# Nanobody designs against a WYL domain-containing protein

The target is a WYL domain-containing protein from Eubacteriales.

Target sequence: MKVLRKPIEAIVFFDLEGNPVPVRFRYLDDRSELITVKVDRVIKKELDKFAGNRMLKFTCQTRIGNLVKPFELRFEIDTSRWYIYKI

Starting nanobody, numbered sequentially along the chain: QVQLVESGGALVQPGGSLRLSCAASGFTSSIRVTRWYRQAPGKEREWVAGILLRSGSTSYEDSVEGRFTISRDDARNTVYLQMNSLKPEDTAVYYCAALEPTLDFSNRYYWGQGTQVTVSS

Structure prediction before any mutation:
């Protein structure tokens, strides 16, 4: 398994307490195509603290036809930046 | 609104070269990526090459890498495809496409009308 720390653009819902919930994101693939991915389900949310860098880890699913594909998003709290990690 | 016009398609011999142009007009400042596609008779349209307009980073389909070069002239709002060592299998209508990212992530594609490239002995 290889971890990819790829920056992404994301549409995010923030609730009344300021908690982020990712809705969809997009990235450029190897063919310079802009790929949009829906976050159909957030299975798990975890706070990860490493050397003072706080990140929220979102274990997510998207549905493509009959296939459900899992993926991991991370939100860097101090910078408001989003990333996709390959599991 | 963005309009794209391809030009430069021609009949050439195998091993020859052509330079295609994709001239853009209208509200071009929001375009992030320009790509070339081609469609041979009876086949689906396929991606050929792309260029990210901010960074200049390029990418190519395997069968054209090393033979085709995508480039840009920002002053003329034009993207080029230099095609060298042409083969009969490169025969197709070539289309340029421009990608405009949208805030709702629906994203907008603009297409030209195409230019015919024929490689035949």
């Amino acid at each position: 398994m290889k971890v990819l720390r790829k920056p992404i653009e994301a549409i995010v819902f923030f609730d009344l307490e300021g908690n982020p919930v990712p809705v969809r994101f997009r990235y450029l693939d190897d063919r310079s195509e802009l790929i949009t991915v829906k976050v159909d389900r957030v299975i798990k949310k975890e706070l990860d603290k490493f050397a003072g860098n706080r990140m929220l880890k979102f274990t997510c699913q998207t549905r493509i036809g009959n296939l459900v594909k899992p993926f991991e998003l991370r939100f860097e709290i101090d910078t408001s930046r989003w990333y996709i990690y390959k599991i | 609104q963005v309009q794209l016009v391809e030009s430069g398609g021609a009949l050439v011999q195998p091993g020859g070269s052509l330079r295609l142009s994709c001239a853009a007009s209208g509200f071009t400042s929001s375009i992030r990526v320009t790509r070339w596609y081609r469609q041979a008779p009876g086949k689906e349209r396929e991606w050929v090459a792309g260029i990210l307009l901010r960074s200049g980073s390029t990418s190519y389909e395997d069968s054209v890498e090393g033979r085709f070069t995508i480039s840009r002239d920002d002053a003329r709002n034009t993207v080029y495809l230099q095609m060298n060592s042409l083969k009969p299998e490169d025969t197709a209508v070539y289309y340029c496409a421009a990608l405009e990212p949208t805030l709702d992530f629906s994203n907008r594609y603009y297409w030209g009308q195409g230019t015919q490239v024929t490689v035949s002995s």

All structures and binding changes here come from computational prediction, not from laboratory measurement.

## The CDR loops along the target's strands

What does the swap D104V in the nanobody's CDR3 do?

Result: Predicted affinity decreases sharply. D104 only grazes the target's I11 and R24, yet with valine the nanobody cannot be placed reliably. Such light contacts explain little, although the aspartate's negative charge may complement the target's R24 or help shape the loop. The starting design remains the template, meaning the best design so far, on which each swap is made.

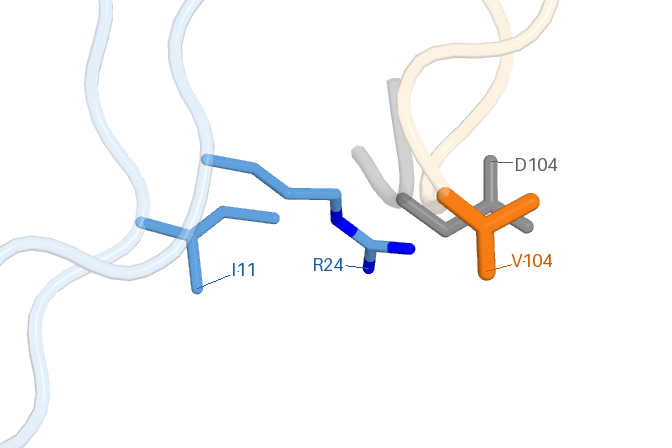
D104V beside the target's I11 and R24, with the old side chain in gray, the new one in orange and target residues in blue. These views use one predicted model apiece and draw its polar contacts as dashes; the text counts only contacts that most of the models share.

How does R35L in CDR1 fare?

Result: This design outperforms the template in silico. The arginine lies against the target's S32 and E33, while leucine touches only S32, and the nanobody's framework residue Y37 gains a hydrogen bond to E33. The shorter side chain may leave room for that bond to form. R35L is carried forward.

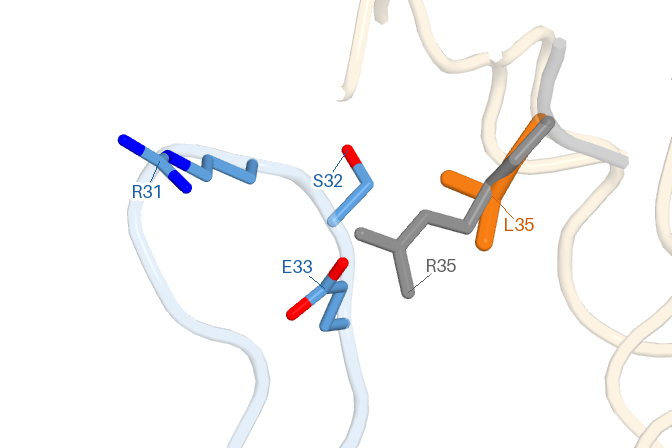
R35L with the target's R31, S32 and E33.

What happens with P101R in CDR3?

Result: Predicted binding is greatly reduced. Proline rests against the target's L34, whereas the arginine design has no dependable predicted complex. A long, charged side chain probably fits poorly where a compact, nonpolar one sits. The template keeps P101.

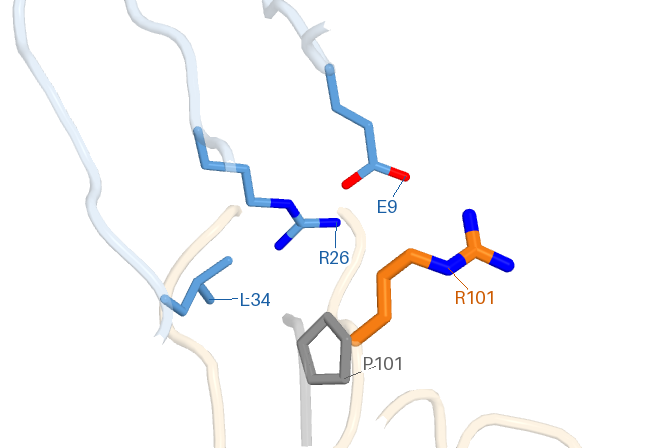
P101R near the target's E9, R26 and L34.

What is the effect of L52D in CDR2?

Result: The swap is expected to reduce affinity substantially. L52 makes a hydrophobic contact with the target's L28, and with aspartate the nanobody's position becomes uncertain. Moving a charge out of water and against a leucine is usually costly, which may explain the loss. L52 stays.

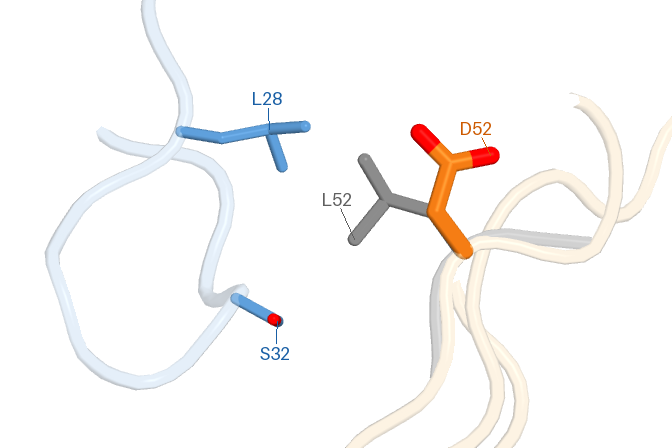
L52D overlaid on the template's pose, beside the target's L28 and S32.

How does L99I in CDR3 compare with the template?

Result: Predicted affinity increases. Leucine contacts the target's L34, and isoleucine keeps that contact while also reaching E33. The two side chains are equal in size and both hydrophobic, so branching closer to the backbone may simply fit this strand better. The template now carries R35L and L99I.

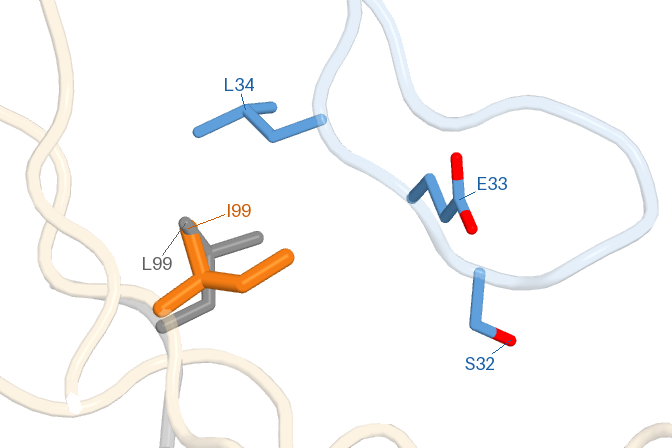
L99I alongside the target's S32, E33 and L34.

What does L52D do on this updated template?

Result: The design underperforms in silico by a wide margin. Here the CDR2 leucine touches both L28 and S32 of the target, and aspartate again leaves no reliable binding arrangement. The same outcome on both templates suggests that this spot prefers a nonpolar side chain. The swap is dropped.

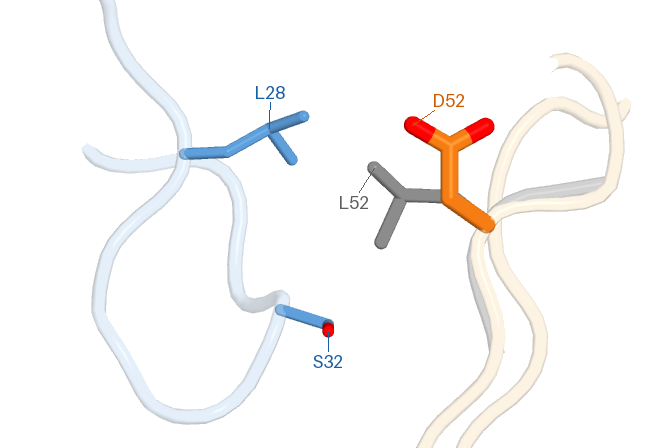
L52D overlaid on the updated template's pose, with the target's L28 and S32.

## CDR3 and the target's strand surface

How does the design with F105W in CDR3 perform?

Result: Predicted affinity falls steeply. F105 nestles among the target's E9, A10, I11, R24, F25 and R26, and its backbone hydrogen-bonds to T36. Tryptophan touches all of these residues but loses that bond. Elsewhere, the nanobody's S59 loses its hydrogen bond to the target's S32, its V33 meets the target's L28, and its Y109 bonds to the backbone of the target's L34.

These scattered changes suggest that the larger ring shifts the whole nanobody, at a cost the new contacts do not repay. F105 is retained.

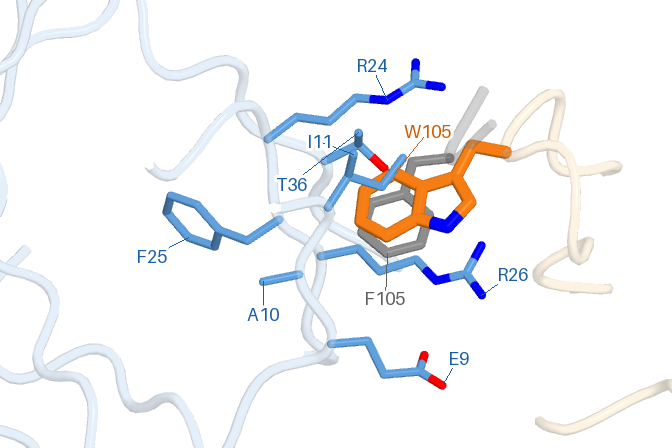
F105W among the target's E9, A10, I11, R24, F25, R26 and T36.

What about F105Q at the same position?

Result: This swap is expected to reduce affinity greatly. Phenylalanine's broad contact with the target's strands gives way to a complex too uncertain to interpret. A flexible, polar glutamine presumably cannot replace a flat hydrophobic ring. Together with F105W, this suggests that both size and chemistry matter here, and the template keeps phenylalanine.

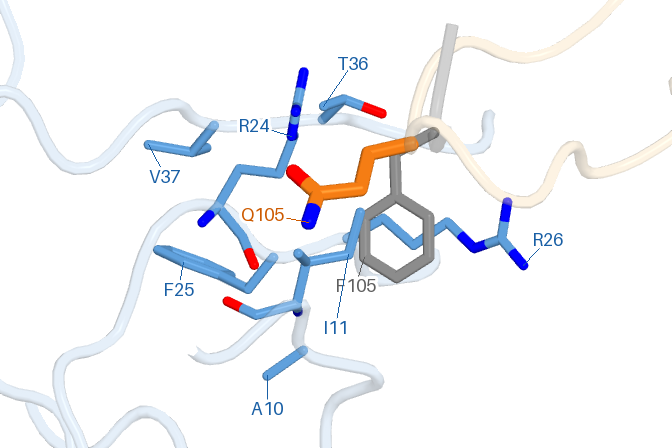
F105Q overlaid on the template's pose, among the target's A10, I11, R24, F25, R26, T36 and V37.

What follows from N107W, further along CDR3?

Result: Predicted binding is much reduced. N107 hydrogen-bonds to the target's R26 and T36 and leans against L34. With tryptophan, no convincing placement emerges. The bulky ring probably crowds this site and cannot reproduce the bonds of a small amide, so the template is unchanged.

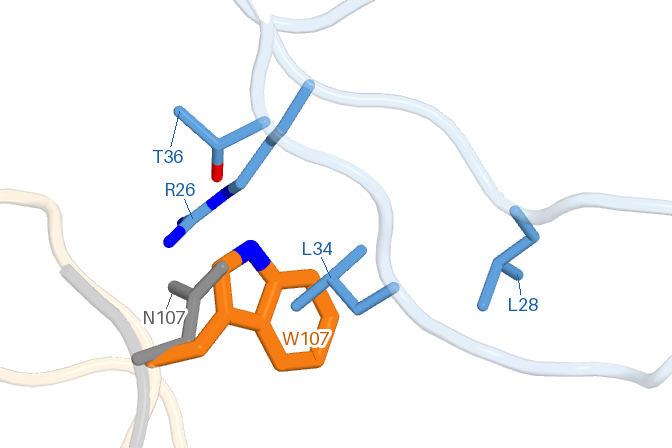
N107W overlaid on the template's pose, near the target's R26, L28, L34 and T36.

How does N107E fare?

Result: The design strongly underperforms in silico. Glutamate might seem a natural partner for the target's R26, but the modelled complex is unreliable. Asparagine can both donate and accept hydrogen bonds where it meets the target's R26 and T36. Glutamate is longer and only accepts them, which may spoil the fit. N107 stays.

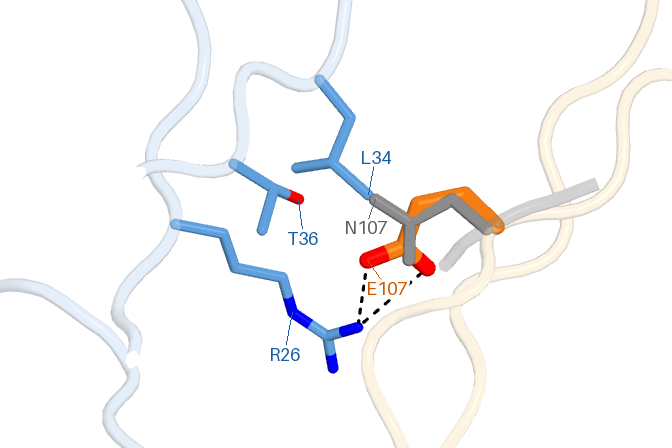
N107E with the target's R26, L34 and T36.

What does Y109R, near the end of CDR3, do?

Result: Predicted binding is improved. Tyrosine only brushes the target's E33 and L34, whereas arginine forms a salt bridge with E33. The nanobody's L35 also gains contact with that glutamate, while its P101 eases away from the target's L34. The new charge pair is the likeliest source of the gain. Y109R joins R35L and L99I in the template.

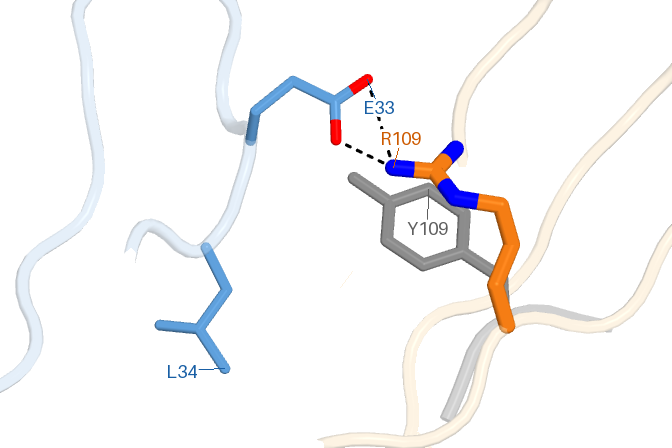
Y109R beside the target's E33 and L34.

What is the effect of T102A in CDR3?

Result: Predicted affinity decreases. Alanine keeps threonine's backbone hydrogen bond to the target's R26, but the backbone of the nanobody's D104 loses its bond to the target's R24. The target's L34 meanwhile gains contact with the nanobody's P101 and, through its backbone, a hydrogen bond with N107. Threonine's side chain may therefore help hold the loop in shape, and it is retained.

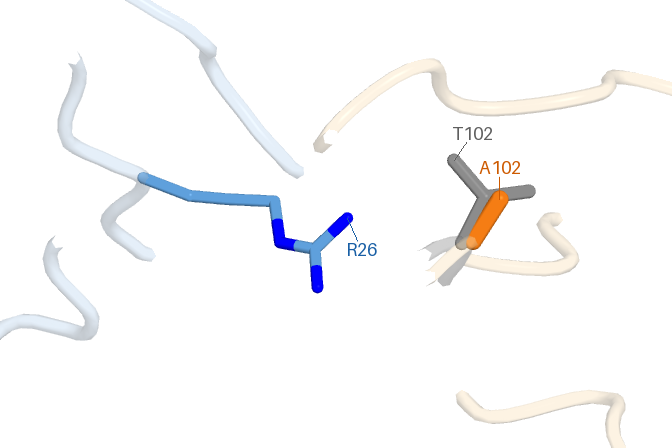
T102A next to the target's R26.

How does P101T in CDR3 compare?

Result: The swap is expected to reduce affinity sharply. In this template, proline makes only glancing contact with the target's R26 and L34. Threonine presses against R26, and the nanobody's I99 loses its contact with the target's E33. The branched, polar side chain may nudge CDR3 out of position. P101 remains.

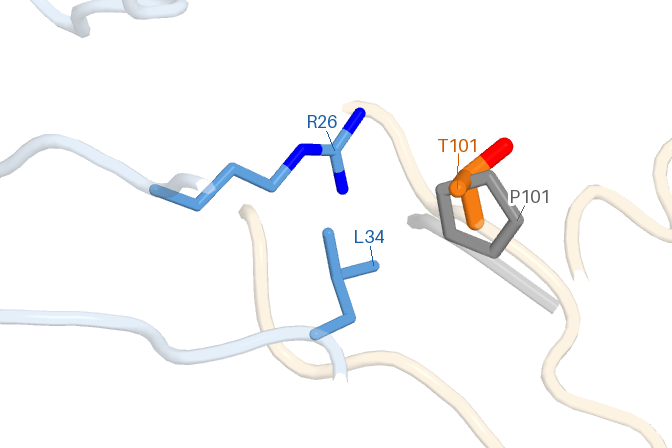
P101T near the target's R26 and L34.

And what about P101A?

Result: Predicted binding is essentially unchanged. Like proline, alanine only skims the target's R26 and L34. Set beside the arginine and threonine designs, this suggests that the position needs a compact, nonpolar residue more than it needs the proline ring. With no clear gain, the template keeps proline.

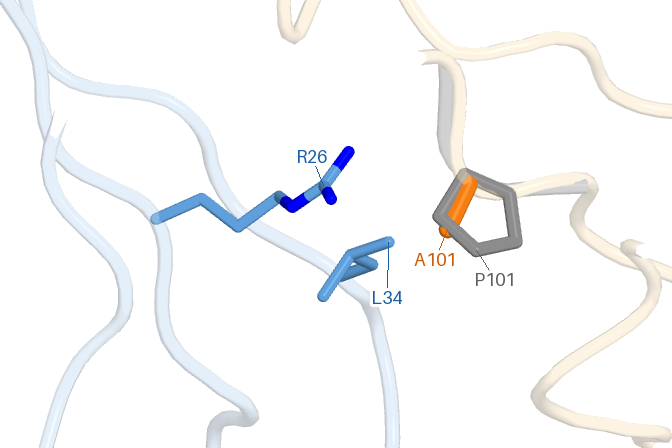
P101A near the target's R26 and L34.

What happens with N107Q in CDR3?

Result: This design underperforms the template in silico. Asparagine's hydrogen bonds to the target's R26 and T36 disappear, and glutamine bonds to the backbone of the target's L34 instead. The nanobody's P101 also regains contact with that leucine. The longer side chain seems to carry the amide past its original partners, though at less cost than tryptophan or glutamate. N107 is kept.

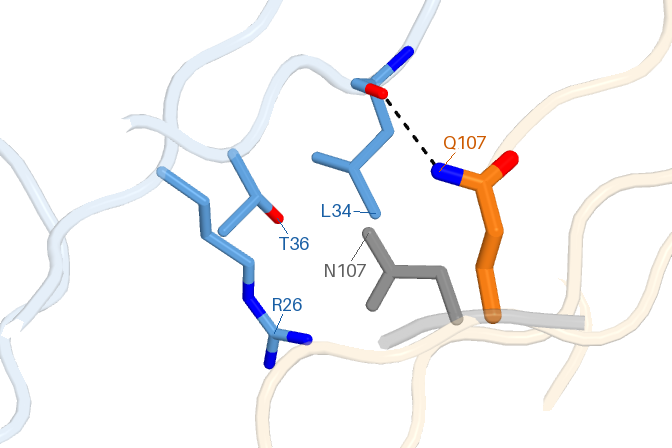
N107Q with the target's R26, L34 and T36.

## CDR2 and the target's stretch from D30 to S32

What does G50E in CDR2 do?

Result: Predicted affinity decreases greatly. Glycine has only faint contact with the target's R31 and S32, and the glutamate design finds no trustworthy position on the target. There may be no room for a long side chain, and the target's nearby D30 and E33 could repel the added charge. The template keeps G50.

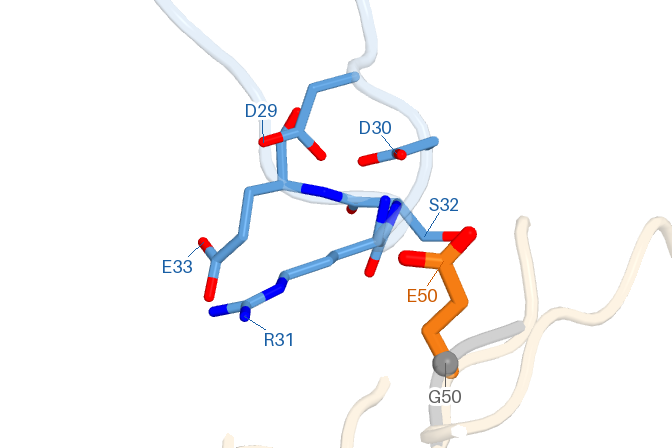
G50E overlaid on the template's pose, beside the target's D29, D30, R31, S32 and E33.

How does I51T, the next position in CDR2, fare?

Result: Predicted affinity stays about the same. Both isoleucine and threonine lie at the very edge of contact with the target's S32. This side chain seems to contribute little to the interface, so a smaller, more polar one makes little difference. The swap is not carried forward.

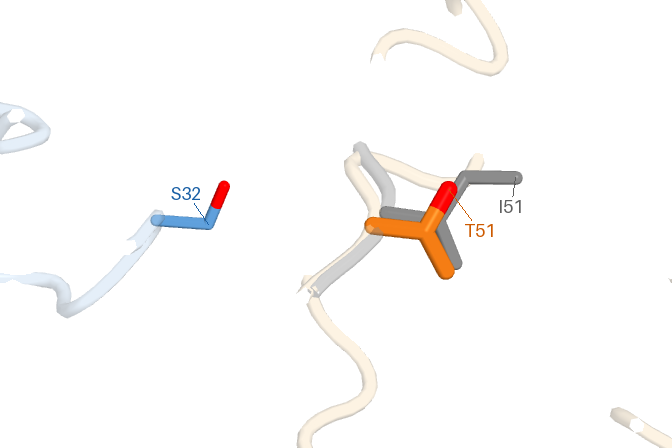
I51T beside the target's S32.

## The whole interface

The best design overall combines R35L, L99I and Y109R. It far outperforms the starting nanobody in silico, and its interface is predicted with moderate confidence.

Final sequence: QVQLVESGGALVQPGGSLRLSCAASGFTSSIRVTLWYRQAPGKEREWVAGILLRSGSTSYEDSVEGRFTISRDDARNTVYLQMNSLKPEDTAVYYCAAIEPTLDFSNRRYWGQGTQVTVSS

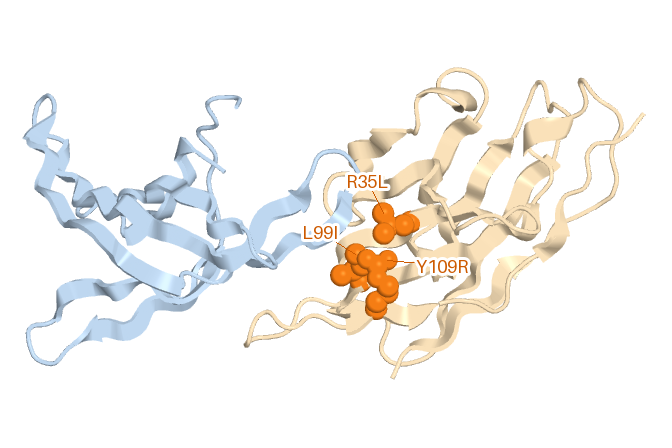
The final complex, with the target in pale blue, the nanobody in pale orange and the side chains that differ from the start as orange spheres.

What does this target want from a binder?

The predictions favor a CDR3 that fits closely against the target's strands. Phenylalanine at 105 covers the target's E9 to I11 and R24 to R26, while asparagine at 107 has the reach to bond with the target's R26 and T36. The backbones of T102 and D104 add hydrogen bonds to the target's R26 and R24, respectively. Position 101 does best with compact proline or alanine.

All the predicted gains involve the target's E33. Leucine at 35 comes with a hydrogen bond to it from the nanobody's Y37, isoleucine at 99 lies against it, and arginine at 109 pairs with its charge. Nearby, leucine at 52 gives the target's L28 a hydrophobic partner. The nanobody's R32, W47 and S59 engage the target's E9, R31 and S32, respectively, though no swap tests their importance.

The predictions disfavor acidic side chains at nanobody positions 50, 52 and 107, tryptophan or glutamine at 105 and 107, arginine or threonine at 101, alanine at 102 and valine at 104. Light contact alone does not make a position safe to change: I51T is tolerated, but G50E and D104V greatly reduce predicted affinity.